# Nanobody design against a ribosome hibernation promoting factor

A valine on one of the target's strands lay at the center of this site, within reach of both CDR2 and CDR3 of the starting nanobody. The target was the ribosome hibernation promoting factor from Planctomycetota. All structures and binding effects described here were computed, and however plausible, they remain predictions.

Target sequence: MSALENITIVARHLEITEAIKNYALQKAQKIKKFFEWILQIQVTLDIDGDNSHRAEMIVSVSRGPAMVAVASNPDMYRSIDLVVDKIEAQLKKHKGKIQTKIVRRKKPSTTETEGLESGAGA

Starting nanobody: QVQLQESGGGLVQAGGSLRLSCAASGTTSRIDFMGWYRQAPGKERELVAGILSSGRTIYADSVKGRFTISRDNAKNTVYLQMNSLKPEDTAVYYCAVGVGGFTTDDDAADYWGQGTQVTVSS

Modelled complex:
Amino acid sequence: MSALENITIVARHLEITEAIKNYALQKAQKIKKFFEWILQIQVTLDIDGDNSHRAEMIVSVSRGPAMVAVASNPDMYRSIDLVVDKIEAQLKKHKGKIQTKIVRRKKPSTTETEGLESGAGA
Amino acid sequence: QVQLQESGGGLVQAGGSLRLSCAASGTTSRIDFMGWYRQAPGKERELVAGILSSGRTIYADSVKGRFTISRDNAKNTVYLQMNSLKPEDTAVYYCAVGVGGFTTDDDAADYWGQGTQVTVSS
Repeated sequence: MSALENITIVARHLEITEAIKNYALQKAQKIKKFFEWILQIQVTLDIDGDNSHRAEMIVSVSRGPAMVAVASNPDMYRSIDLVVDKIEAQLKKHKGKIQTKIVRRKKPSTTETEGLESGAGA
Repeated sequence: QVQLQESGGGLVQAGGSLRLSCAASGTTSRIDFMGWYRQAPGKERELVAGILSSGRTIYADSVKGRFTISRDNAKNTVYLQMNSLKPEDTAVYYCAVGVGGFTTDDDAADYWGQGTQVTVSS
């Protein structure tokens, strides 16, 4: 299964190059692969002023509300980098909370390698 | 430079409804996020619902289907309709506004209301 199934890149009020779209997609794909509890990623790229490119990233997770980051910069690549960094920080904080609960429960059937994780990824 | 005026809290019996309002003033332009967080005694502040300038909404899992967030752009006012209230919804509800960038961390909003108490009796 491709990581692309649950990643959406949307442009509003501007046309984006394939280079920018692919950049956002690659960043989102890396995040999704690293944090297995991510369900969906939406990236919205917009313009909010003469020299202001807005990036919005919404990450749906298996537990809790979606995580959101918004940033603006004269350079769209920079806006994408900023939202990715902010989302990663939130995901790392969330990962710590999940790992604490998993350790206390110690339920073997959910951690066995018979392959729920590897079988889904291909 | 943003001032927030919250209203609509109070005491209600379980199963009842309340509508929270938060009006933002003093801004010259862009509000990237408007939403509500809540904090019960002894617990961490948590996101309840938010609406982004893109129109996208986010909700905590515990309130989906019962709470609806909406925004009146002409008044820069966000509303939280809370239906089917439960005792576990009892908390201080804080309006939160993000400008010039935003993340959903519990301390990341640029402006916060003073909080309004919602108490749901059984």

Numbering runs sequentially along each chain, without an antibody scheme. The central valine was target V68. The binder's CDR3 paired with the backbone of target V68 and V70 and reached the helix bearing K86 and Q90. CDR2 lay across the target's sheet, and CDR1 met target D48 and R54. Each variant was built on the incumbent, the best design so far, and compared with it.

## 1. Positions 54 and 102

S to H at position 54, together with F to Y at position 102, underperformed in silico. In CDR2, the histidine kept serine's hydrogen bond to target E56 and added contact with R12. In CDR3, the tyrosine preserved the backbone pairing with target V70. Binder R56 lost its packing against target Q42, but the contacts offered no clear explanation.

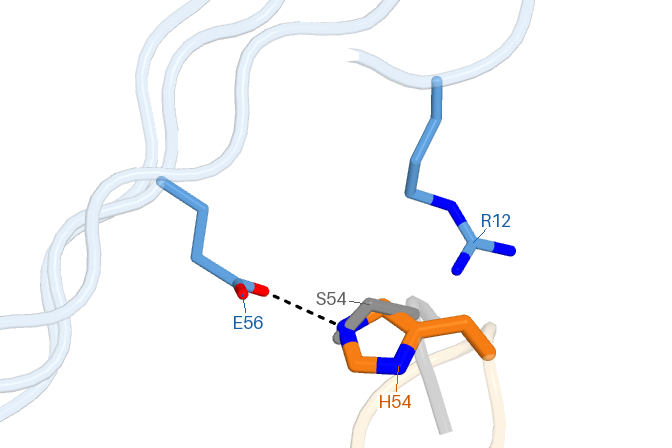
S to H at position 54 near target R12 and E56, with the old side chain gray, the new one orange and target residues blue. The close-ups each come from a single predicted structure, whose polar contacts are dashed; the text follows the consensus of the predictions, so the two can differ.

## 2. Positions 30 and 54

With R to H at position 30 and S to W at position 54, the modelled interaction got weaker. The shorter, mostly neutral histidine gave up CDR1's salt bridge to target D48. Tryptophan spread over target T44, D46, R54 and E56 without serine's hydrogen bond, and the pose shifted. Either change could have been responsible.

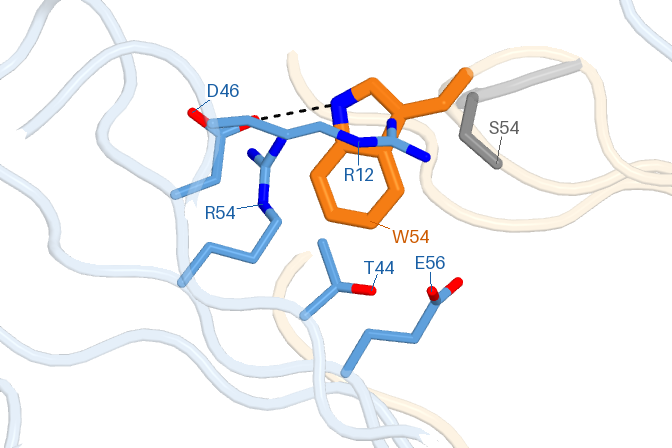
S to W at position 54 near target T44, D46, R54 and E56, with the old binder laid onto the new pose.

## 3. Position 56

R to F at position 56 scored level with the incumbent and was not kept. This CDR2 residue lost its hydrogen bond to target Q42 but still rested against target I58. Elsewhere, binder E44 lost its salt bridge to target K97. Neither polar link seemed essential.

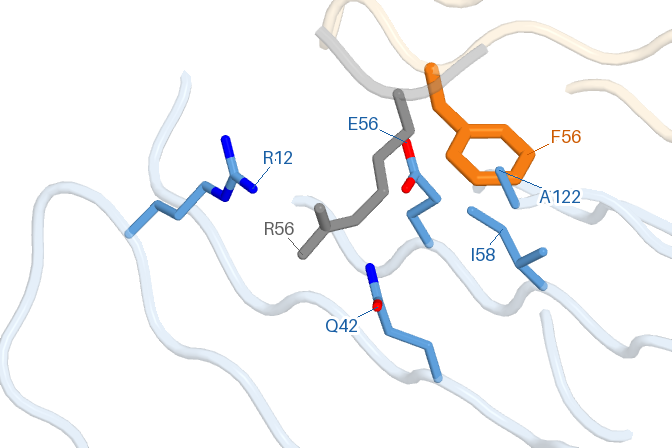
R to F at position 56 near target Q42 and I58.

## 4. Position 105

D to E at position 105 left the modelled interaction about the same, and aspartate stayed. Both acids lay against target Q90, so this part of CDR3 apparently tolerated extra length with the charge preserved.

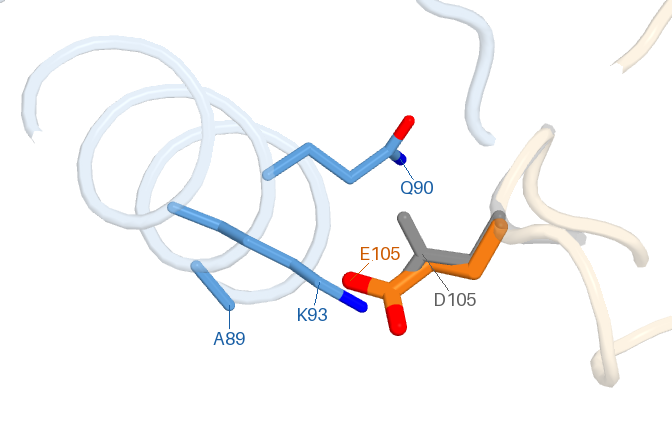
D to E at position 105 near target Q90 and K93.

## 5. Positions 32 and 109

D to E at position 32, paired with A to L at position 109, outperformed the incumbent in silico, and both were carried forward. The longer CDR1 acid kept the salt bridge to target R54 but left V70. Binder F102 now nestled against target V68 and V70, while binder S53 and S54 lost their hydrogen bonds. Position 109, in CDR3, had no lasting target contact before or after. Better nonpolar packing may have helped, though neither change was tested alone.

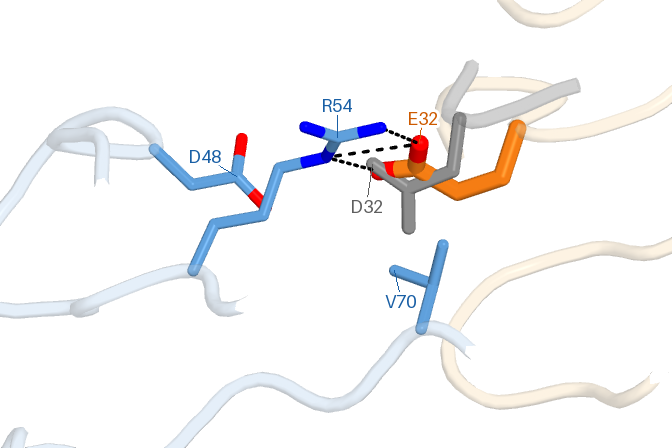
D to E at position 32 near target D48, R54 and V70.

## 6. Positions 30 and 104

The variant with R to Y at position 30 and T to Y at position 104 scored far below the incumbent. It could not be placed reliably on the target. Binder R30 had formed a salt bridge with target D48, while CDR3's T104 had hydrogen-bonded to target Q90 and the V68 backbone. Lost charge at 30 or crowding at 104 could each account for the drop.

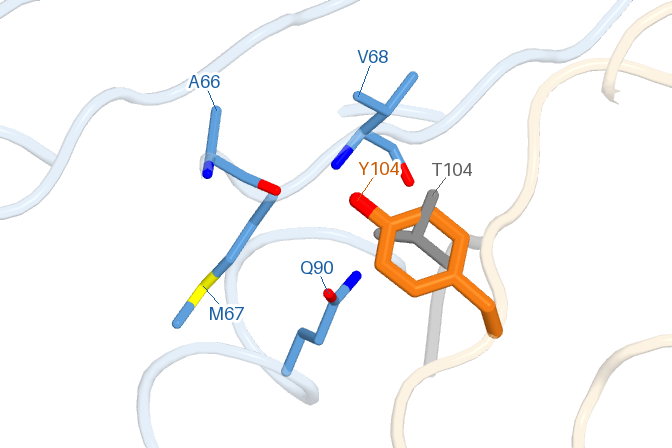
T to Y at position 104 near target V68 and Q90, with the variant laid onto the earlier design's pose.

## 7. Position 103

T to I at position 103 weakened the modelled interaction. Isoleucine retained this CDR3 residue's contacts with target A69 and K86 and also reached Q90. A larger, wholly nonpolar side chain probably fitted poorly between the strand and these polar helix residues.

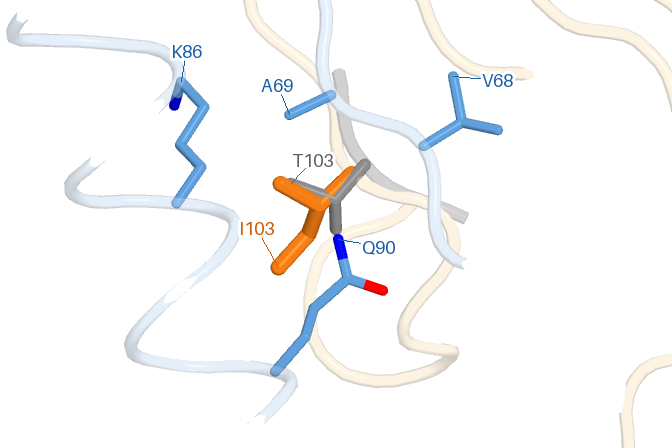
T to I at position 103 near target A69, K86 and Q90.

## 8. Position 58

After I to R at position 58, the design underperformed by a wide margin in silico. No dependable binding pose emerged. The CDR2 isoleucine had covered target A66 and V68, a nonpolar patch that was likely a poor home for a long, charged side chain.

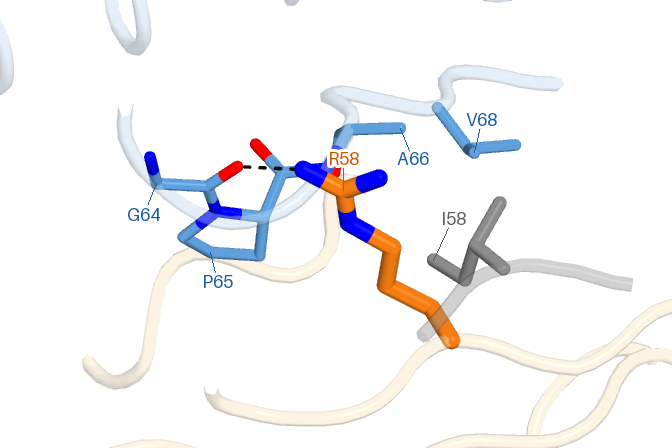
I to R at position 58 near target A66 and V68.

## 9. Positions 59 and 105

Y to M at position 59 plus D to Q at position 105 scored below the incumbent. In CDR2, position 59 only grazed the target loop around P65 with either residue. The incumbent's D105 by now formed a salt bridge with target K93, which neutral glutamine lost while staying against Q90. That was a plausible cause, although methionine may have contributed.

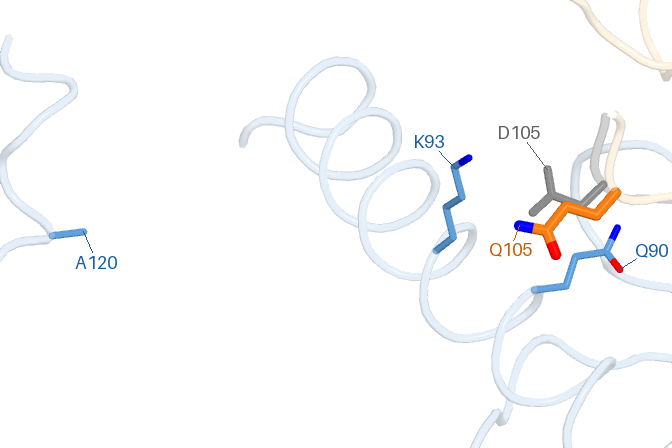
D to Q at position 105 near target Q90 and K93.

## 10. Position 101

G to T at position 101 made the modelled interaction stronger and was adopted. Glycine had only skimmed target V70 and A71, whereas threonine settled against A71 and K86, apparently filling space between strand and helix. It may also have stiffened CDR3. Nearby, the hydrogen bond to target Q90 passed from binder T104 to T103.

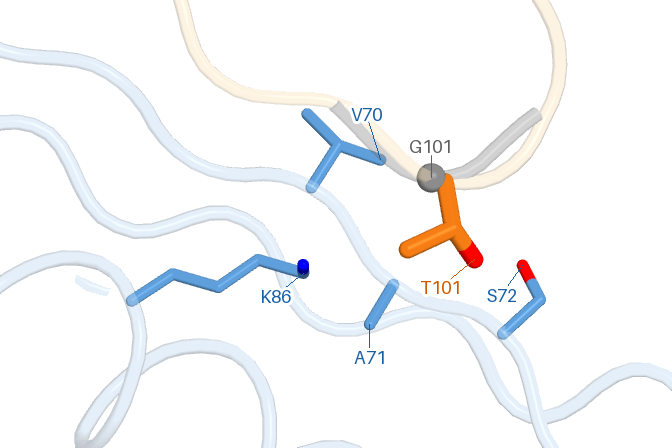
G to T at position 101 near target V70, A71 and K86.

## 11. Position 52

L to R at position 52 scored far below the incumbent. The CDR2 leucine had lain across target E56, I58 and V68. Arginine traded that packing for a salt bridge to E56 and came close to the positive target R54. The new ion pair seemingly could not offset the repulsion and lost nonpolar contact.

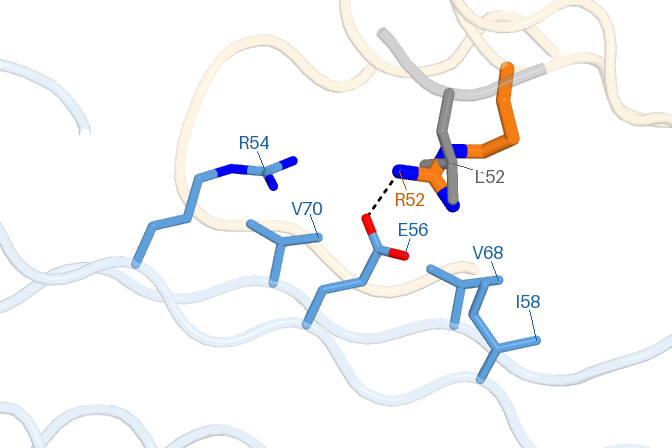
L to R at position 52 near target R54, E56, I58 and V68.

## 12. Positions 59 and 104

Combining Y to P at position 59 with T to E at position 104 made the modelled interaction much weaker. Glutamate kept the hydrogen bonds to target V68 and added contacts with M67 and Q90, while proline remained peripheral. Binder E44 lost its salt bridge to target K97, but the contacts hardly explained so large a drop. Proline may have strained the binder's backbone, or the acid may have been costly to bury.

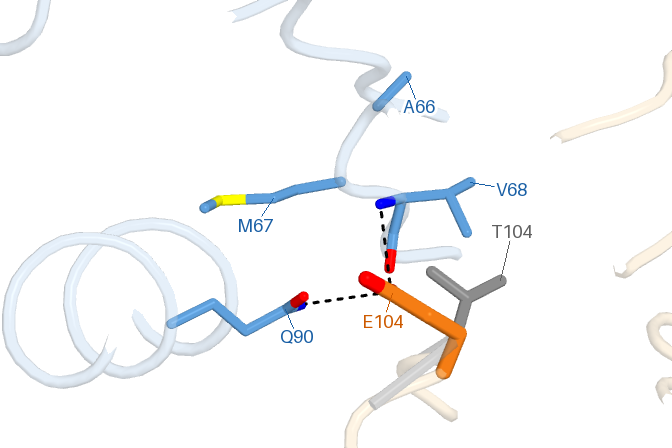
T to E at position 104 near target M67, V68 and Q90.

## 13. Positions 59 and 105

Y to L at position 59 with D to T at position 105 underperformed in silico. Leucine, like tyrosine, merely brushed target P65. Threonine kept contact with target Q90 but lost K93. This echoed the glutamine variant and suggested that the negative charge mattered, though both variants also replaced binder Y59.

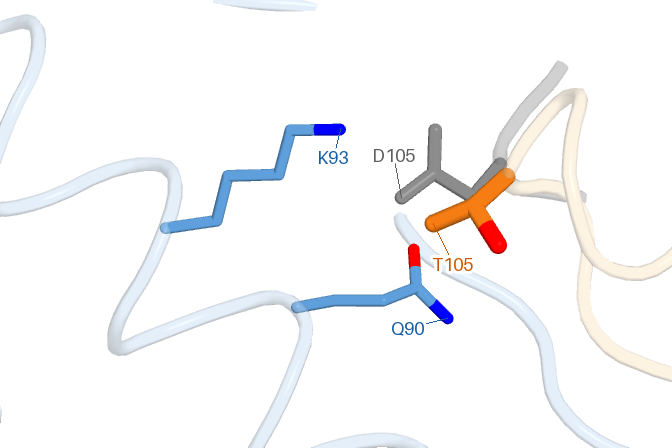
D to T at position 105 near target Q90 and K93.

## 14. Position 104

For T to V at position 104, the modelled interaction got weaker. Valine, similar in shape but lacking a hydroxyl, kept the packing and backbone pairing with target V68. It lost the side-chain hydrogen bond to that residue's backbone, which pointed to a role for the hydroxyl. The link between binder E44 and target K97 also disappeared.

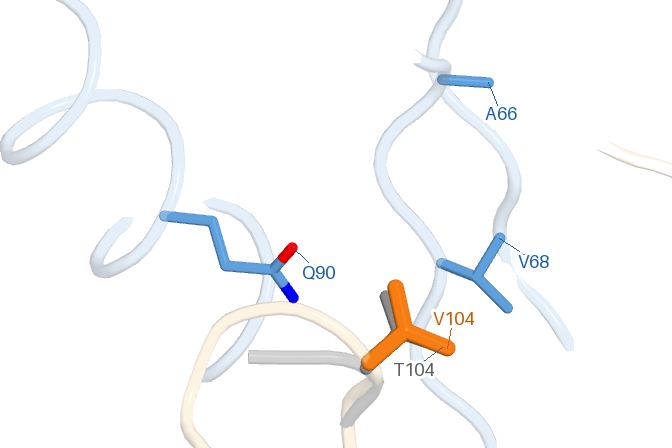
T to V at position 104 near target V68 and Q90, with the old binder laid onto the new pose.

## 15. Position 103

T to S at position 103 scored above the incumbent and replaced it. Serine still met target A69 and K86, and the hydrogen bond to Q90 returned to binder T104. Given the isoleucine result, less bulk here probably let CDR3 sit more comfortably.

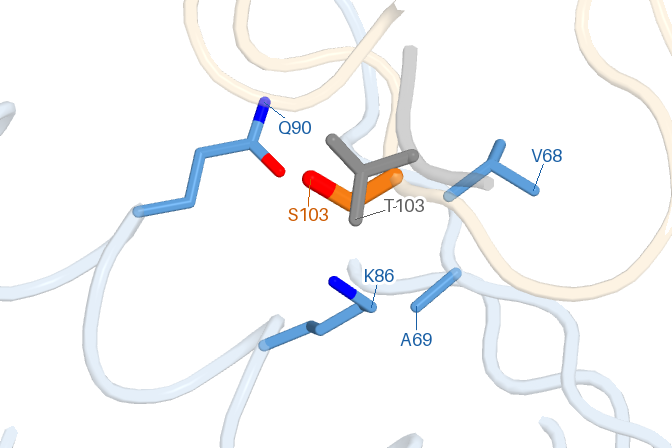
T to S at position 103 near target A69, K86 and Q90.

## 16. Position 59

Y to F at position 59 made no appreciable difference in silico, so tyrosine remained. Both rings made only glancing contact with target P65, and the hydroxyl appeared dispensable.

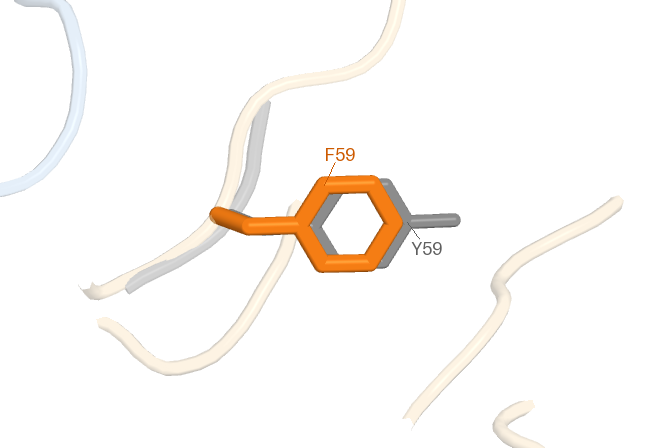
Y to F at position 59, with no target residue close enough to be drawn.

## 17. Position 103

S to G at position 103 scored about even with the incumbent, and serine was retained. Serine's packing against target A69 and K86 dwindled to faint contact. Smallness therefore seemed to matter more here than any particular side-chain interaction.

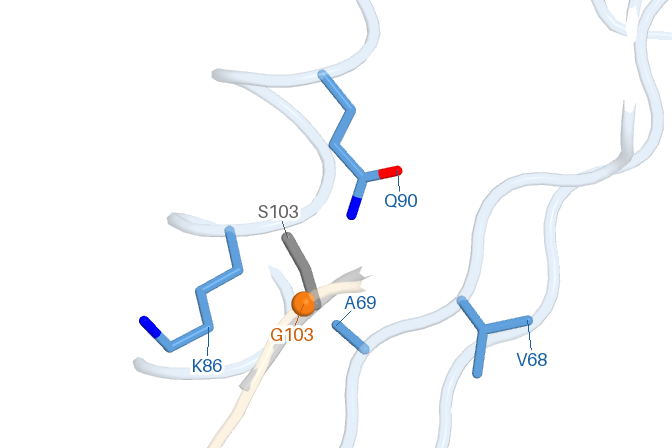
S to G at position 103 near target A69, K86 and Q90.

## The final design

The best design was variant 15, carrying D to E at position 32, G to T at position 101, T to S at position 103 and A to L at position 109. It far outperformed the starting nanobody in silico, with a confidently predicted interface.

Final nanobody: QVQLQESGGGLVQAGGSLRLSCAASGTTSRIEFMGWYRQAPGKERELVAGILSSGRTIYADSVKGRFTISRDNAKNTVYLQMNSLKPEDTAVYYCAVGVGTFSTDDDALDYWGQGTQVTVSS

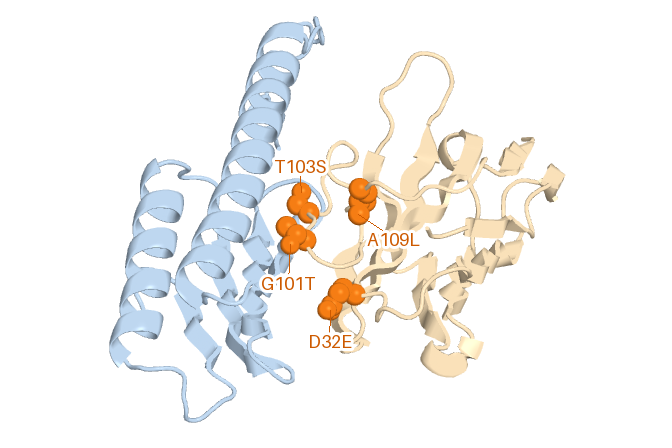
The final complex, with the target pale blue, the binder pale orange and side chains that differ from the start as orange spheres.

## What this target wants from a binder

The predictions favored a CDR3 that paired its backbone with target V68 and V70 through binder positions 104 and 102. Threonine suited position 104, apparently through its hydroxyl, and also position 101, against target A71 and K86. Position 103 did best with serine or glycine.

In CDR2, the models preferred nonpolar L52 and I58 over the patch around target V68. Position 56 accepted arginine or phenylalanine, and position 59 either tyrosine or phenylalanine.

Complementary charges ringed this core: binder R30 faced target D48, binder E32 faced target R54, and binder D105, D106 and D107 faced target K93. Support for keeping the charges at 30 and 105 came from paired changes and was less certain.

The clearest things to avoid, by these predictions, were arginine at binder position 52 or 58, added bulk at 103, and valine in place of threonine at 104.